Student: The target is an XRE family transcriptional regulator from Capnocytophaga: MIQAHTIQVNLKPEIIAQIDDTAIAHLHIKTSENTSTLKKWMRYGSEKLTHYSFLIALSEVFSLPVEELVEVHRS

The starting binder is a nanobody, numbered sequentially along its chain: EVQLVESGGGLVQPGGSLTLSCAASGFTVSDFLMAWYRQAPGKKRELVAGINAGGTPGYADSVKGRFTISRDNAKNSVYLQMNSLRAEDTAVYYCAAFRFPRSASERREEYWGQGTLVTVSS

Where do they meet?

Tutor: On a mostly helical site, spanning parts of target E14 to K30 and S59 to L64. Binder L33, Y37 and L47 gather around target H26, and N52 meets target E60. In CDR3, F100 rests against target A23, V61 and F62, while R108 pairs with target D20. All structures and binding outcomes here are a model's predictions, not measurements.

Student: What happens with L33I in CDR1 and Y59N in CDR2?

Tutor: Predicted affinity falls, so the start remains the baseline. There, L33 lies against target H26 and Y59 grazes target I29. The model cannot place the variant reliably, and neither replacement can be blamed alone.

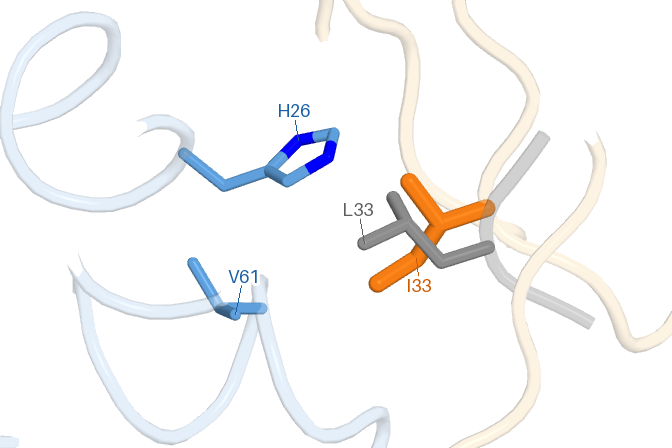
L33I beside target H26 and V61, with the old side chain gray, the new one orange and target residues blue. Dashes in these pictures mark polar contacts in a single prediction; the text goes by what most predictions agree on, which may be fewer bonds.

Student: And Y59P alone?

Tutor: Computed binding is about the same, and the baseline stays. Proline, like tyrosine, only brushes target I29, suggesting that the aromatic ring contributes little.

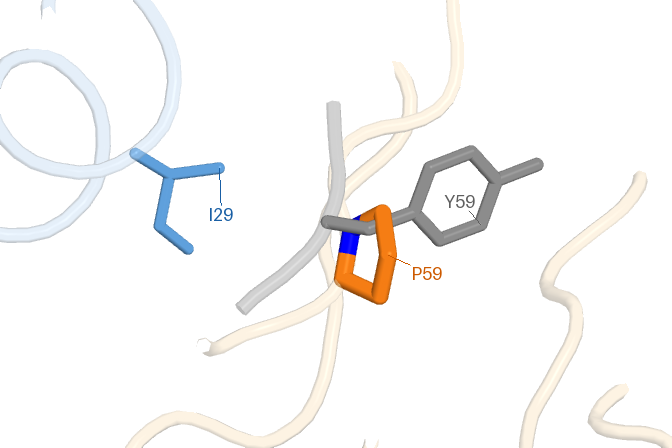
Y59P near target I29.

Student: What about G54Y with T56S, both in CDR2?

Tutor: Predicted affinity rises, making this the baseline. G54 has no steady partner, whereas Y54 rests on target S63. T56 skims target K30 and E60, while S56 hydrogen-bonds to K30, as the backbone of binder P57 now does too. Either the added packing or the polar contacts could explain the gain.

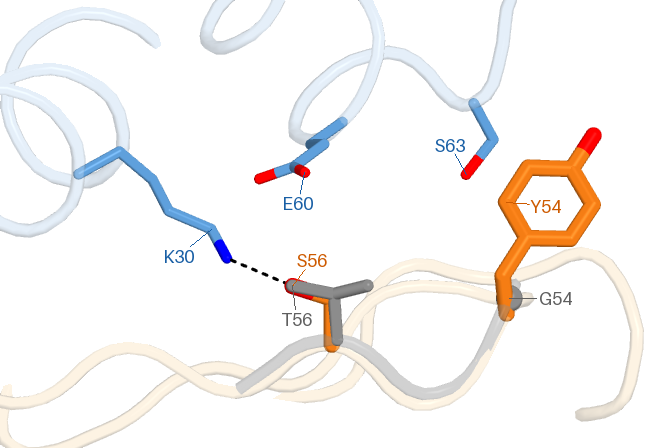
G54Y and T56S with target K30, E60 and S63.

Student: How does S56Y fare alongside F98Q in CDR3?

Tutor: The design is less likely to bind, by the model, and both are dropped. Position 56 trades its hydrogen bond to target K30 for packing on E60. Position 98 gives up packing on target T22 and hydrogen-bonds to H26, which loses its bond to binder Y37. Glutamine may compete for that histidine, but this round cannot separate the replacements.

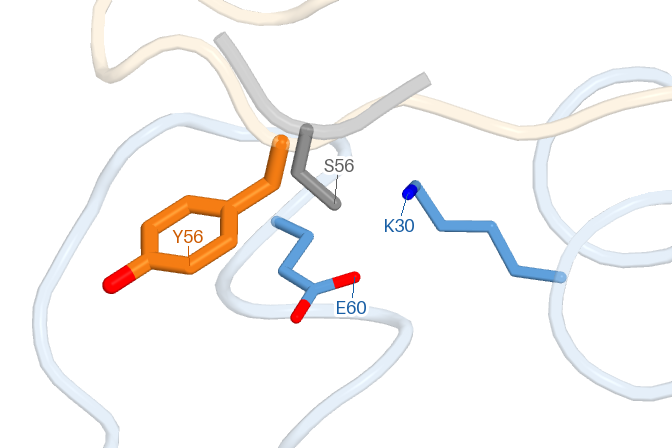
S56Y with target K30 and E60.

Student: What does Y59W do?

Tutor: Computed binding goes down. The larger ring still hardly reaches target I29, and binder R108 loses its packing on target T22. The local contacts don't explain the decline.

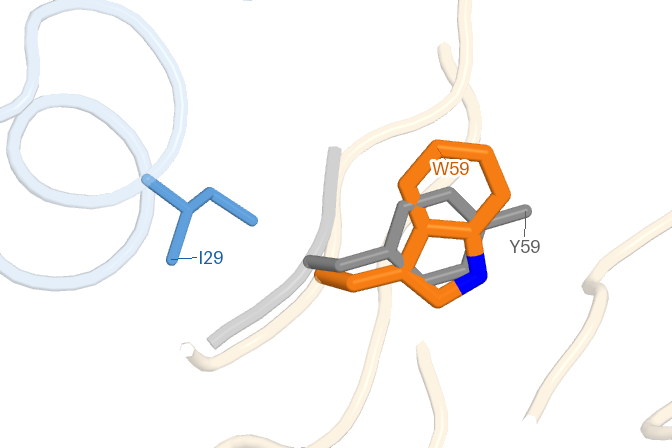
Y59W beside target I29.

Student: And S56K with G58D in CDR2?

Tutor: Predicted affinity holds roughly steady, so neither is kept. K56 forms a salt bridge to target E60 in place of serine's bond to K30. Unlike glycine, D58 packs against target I29 and K30, pairing with the lysine but approaching the negative E60. Binder P57 loses its bond to K30, and R108 its packing on target T22. Gains and losses may cancel.

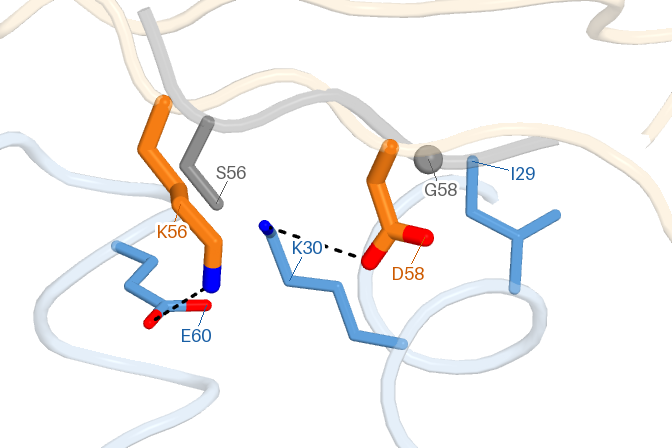
S56K and G58D with target I29, K30 and E60.

Student: What comes of A35T in CDR1?

Tutor: Predicted affinity falls. Alanine only brushes target H26, while threonine presses against it. A branched side chain may crowd a histidine that already has several binder neighbours.

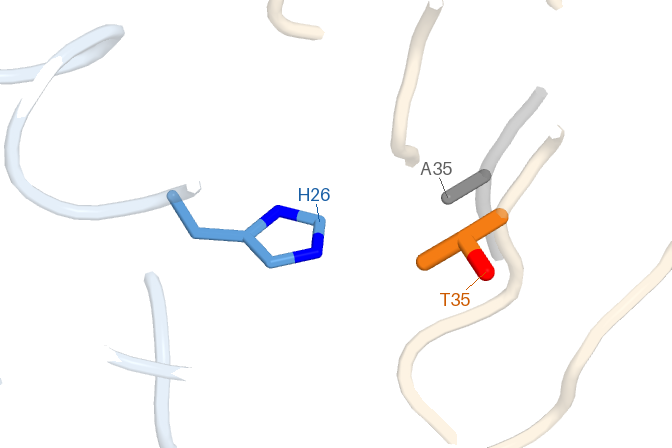
A35T next to target H26.

Student: How about P57I in CDR2 with F100L in CDR3?

Tutor: Computed binding goes down sharply, and no reliable arrangement emerges. In the baseline, the P57 backbone bonds to target K30, and F100 covers the nonpolar target residues A23, V61 and F62. Losing proline's constraint, the ring's broad surface, or both could be responsible.

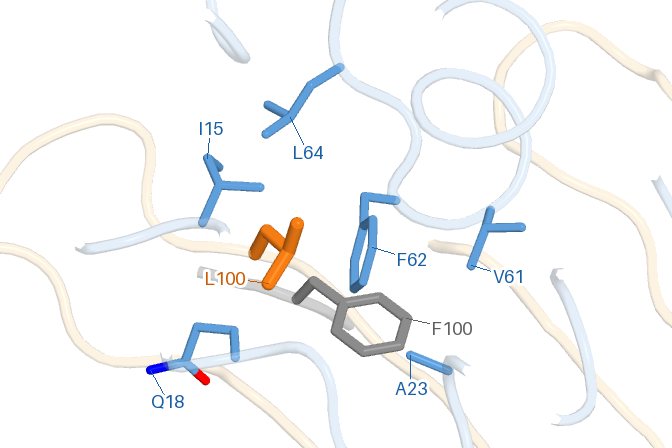
F100L among target I15, Q18, A23, V61, F62 and L64.

Student: What about G50V in CDR2?

Tutor: By the model, this is far less likely to bind. Glycine scarcely touches target H26 and I29. Valine packs against H26, as binder F98 now does, while R108 loses its packing on target T22. The added bulk plausibly shifts how the helix sits on the nanobody.

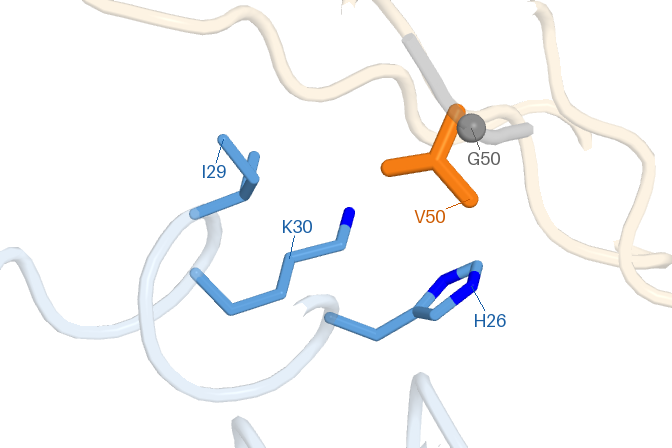
G50V with target H26, I29 and K30.

Student: And G58F?

Tutor: Predicted affinity falls steeply. Glycine lies just within reach of target I29 and K30, and the variant has no dependable pose to inspect. Since aspartate is tolerated here alongside S56K, the trouble may be the ring's size.

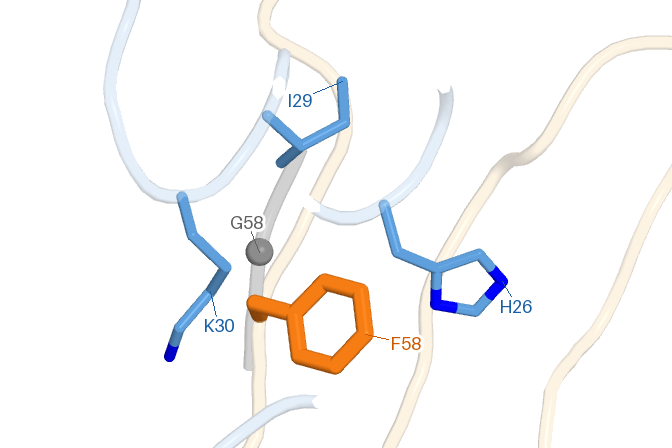
G58F near target H26, I29 and K30.

Student: What does N52D do in CDR2?

Tutor: Computed binding goes up, and D52 joins the baseline. Asparagine packs on target E60 and bonds to its backbone. Aspartate lies against both E60 and K30, forming a salt bridge with the lysine, and binder Y54 gains packing on E60. These gains apparently outweigh the nearby like charge and the lost hydrogen bonds from binder S56 and P57 to target K30, and from R108 to target T22.

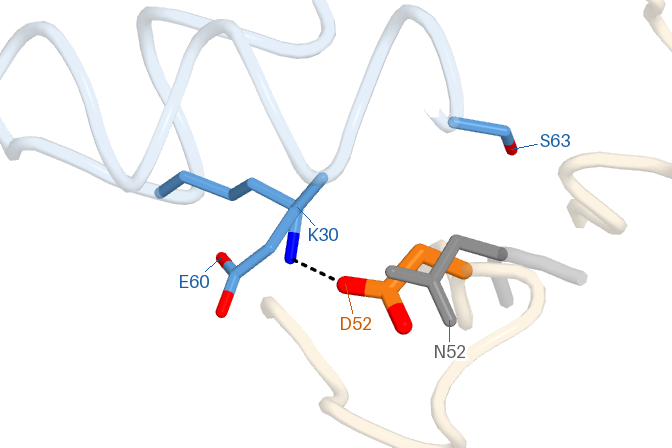
N52D with target K30, E60 and S63.

Student: How does S56K fare alone on this baseline?

Tutor: The design is about as likely to bind, by the model, so serine stays. S56 now reaches target K30 through its backbone. Lysine instead packs and forms a salt bridge with target E60, while binder R108 regains its hydrogen bond to target T22. The new charge pair may only repay what it displaces.

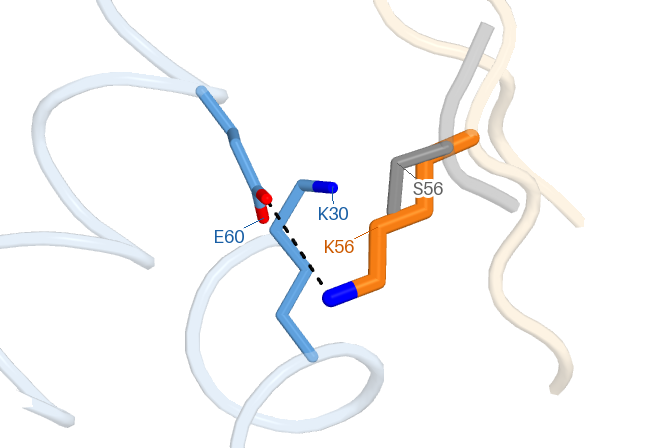
S56K beside target K30 and E60.

Student: What about P101G in CDR3?

Tutor: Predicted affinity rises, and G101 is carried forward. Proline leans on target Q18, whereas glycine hydrogen-bonds to it through the backbone. Glycine has a free amide NH and more freedom to turn, either of which may help the loop meet this polar side chain.

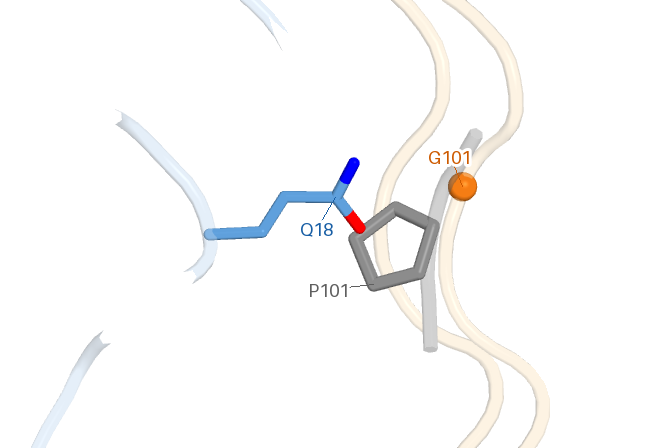
P101G next to target Q18.

Student: And F100Y?

Tutor: Computed binding goes down. Tyrosine keeps the packing on target A23, V61 and F62 and adds a hydrogen bond to the A23 backbone. However, phenylalanine's contact with target Q18 disappears, as does binder S56's backbone bond to target K30. A hydroxyl may cost more to bury in this nonpolar patch than its bond returns.

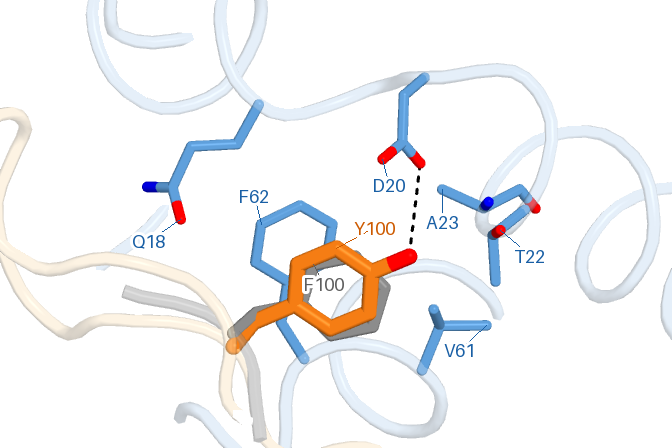
F100Y among target Q18, D20, T22, A23, V61 and F62.

Student: What happens with F98Y?

Tutor: The model makes binding less likely. Either ring rests on target T22, but with tyrosine, binder L33 loses a contact it has in this baseline with target V61. The hydroxyl may disturb neighbouring packing without finding a partner of its own.

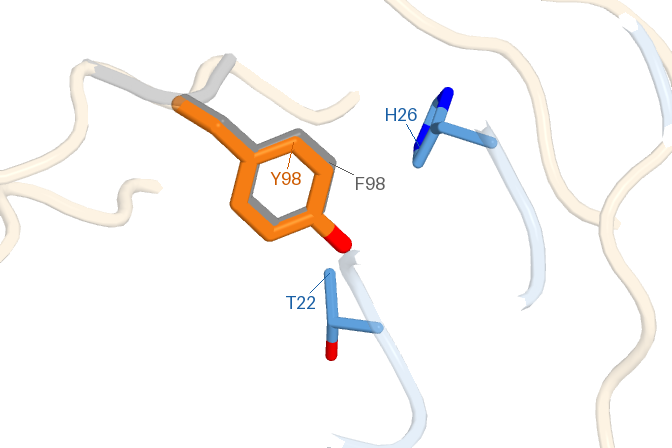
F98Y with target T22 and H26.

Student: What does L33Y do in CDR1?

Tutor: Predicted affinity falls a long way. Like leucine, tyrosine touches target H26 and V61, and it adds a hydrogen bond to H26. Binder Y37 gains packing on H26, but Y54 loses it on target E60. The larger side chain may push the surfaces out of register.

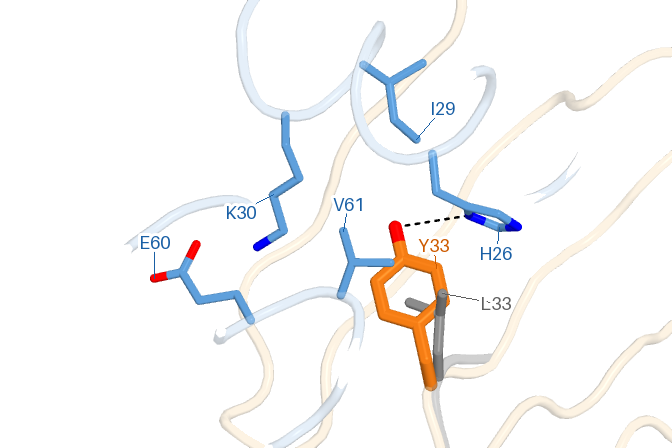
L33Y with target H26, I29, K30, E60 and V61.

Student: And L33F?

Tutor: Computed binding goes down, though less than with tyrosine. Phenylalanine keeps leucine's contacts with target H26 and V61 and also reaches K30, while binder D52 loses its packing on that lysine. Both rings seem to gain contact at the expense of CDR2.

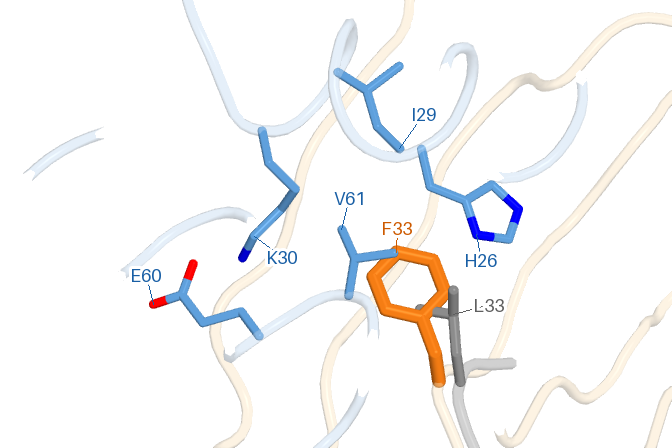
L33F with target H26, I29, K30, E60 and V61.

Student: Which design comes out best overall?

Tutor: The one carrying N52D, G54Y, T56S and P101G: EVQLVESGGGLVQPGGSLTLSCAASGFTVSDFLMAWYRQAPGKKRELVAGIDAYGSPGYADSVKGRFTISRDNAKNSVYLQMNSLRAEDTAVYYCAAFRFGRSASERREEYWGQGTLVTVSS

Its predicted affinity is far above that of the start, although the modelled interface is only moderately confident.

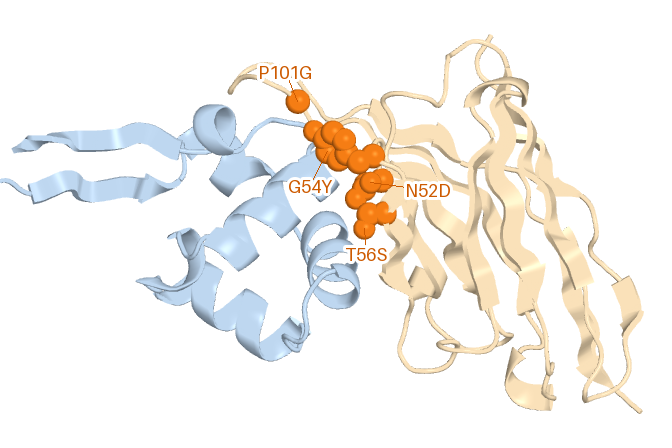
The final complex, with the target pale blue, the binder pale orange and side chains that differ from the start as orange spheres.

Student: So what does this target want from a binder?

Tutor: The predictions favor a close but uncrowded fit around target H26: leucine at binder position 33 and small residues at 35 and 50. Framework Y37 and L47 also contact that histidine, though neither is varied.

In CDR3, they favor phenylalanine at 98 against target T22 and at 100 over target A23, V61 and F62, with glycine at 101 offering its backbone to target Q18. Binder R108 pairs with target D20, and R102 meets target S63 and L64, both without alternatives tested.

In CDR2, they favor aspartate at 52 facing target K30, plus Y54 and S56, whose benefit is seen only as a pair. Lysine at 56 brings no net gain.

They disfavor aromatic rings at 33 and 58, added bulk at 35, 50 and 59, and hydroxyls on the rings at 98 and 100, even where these create a new contact.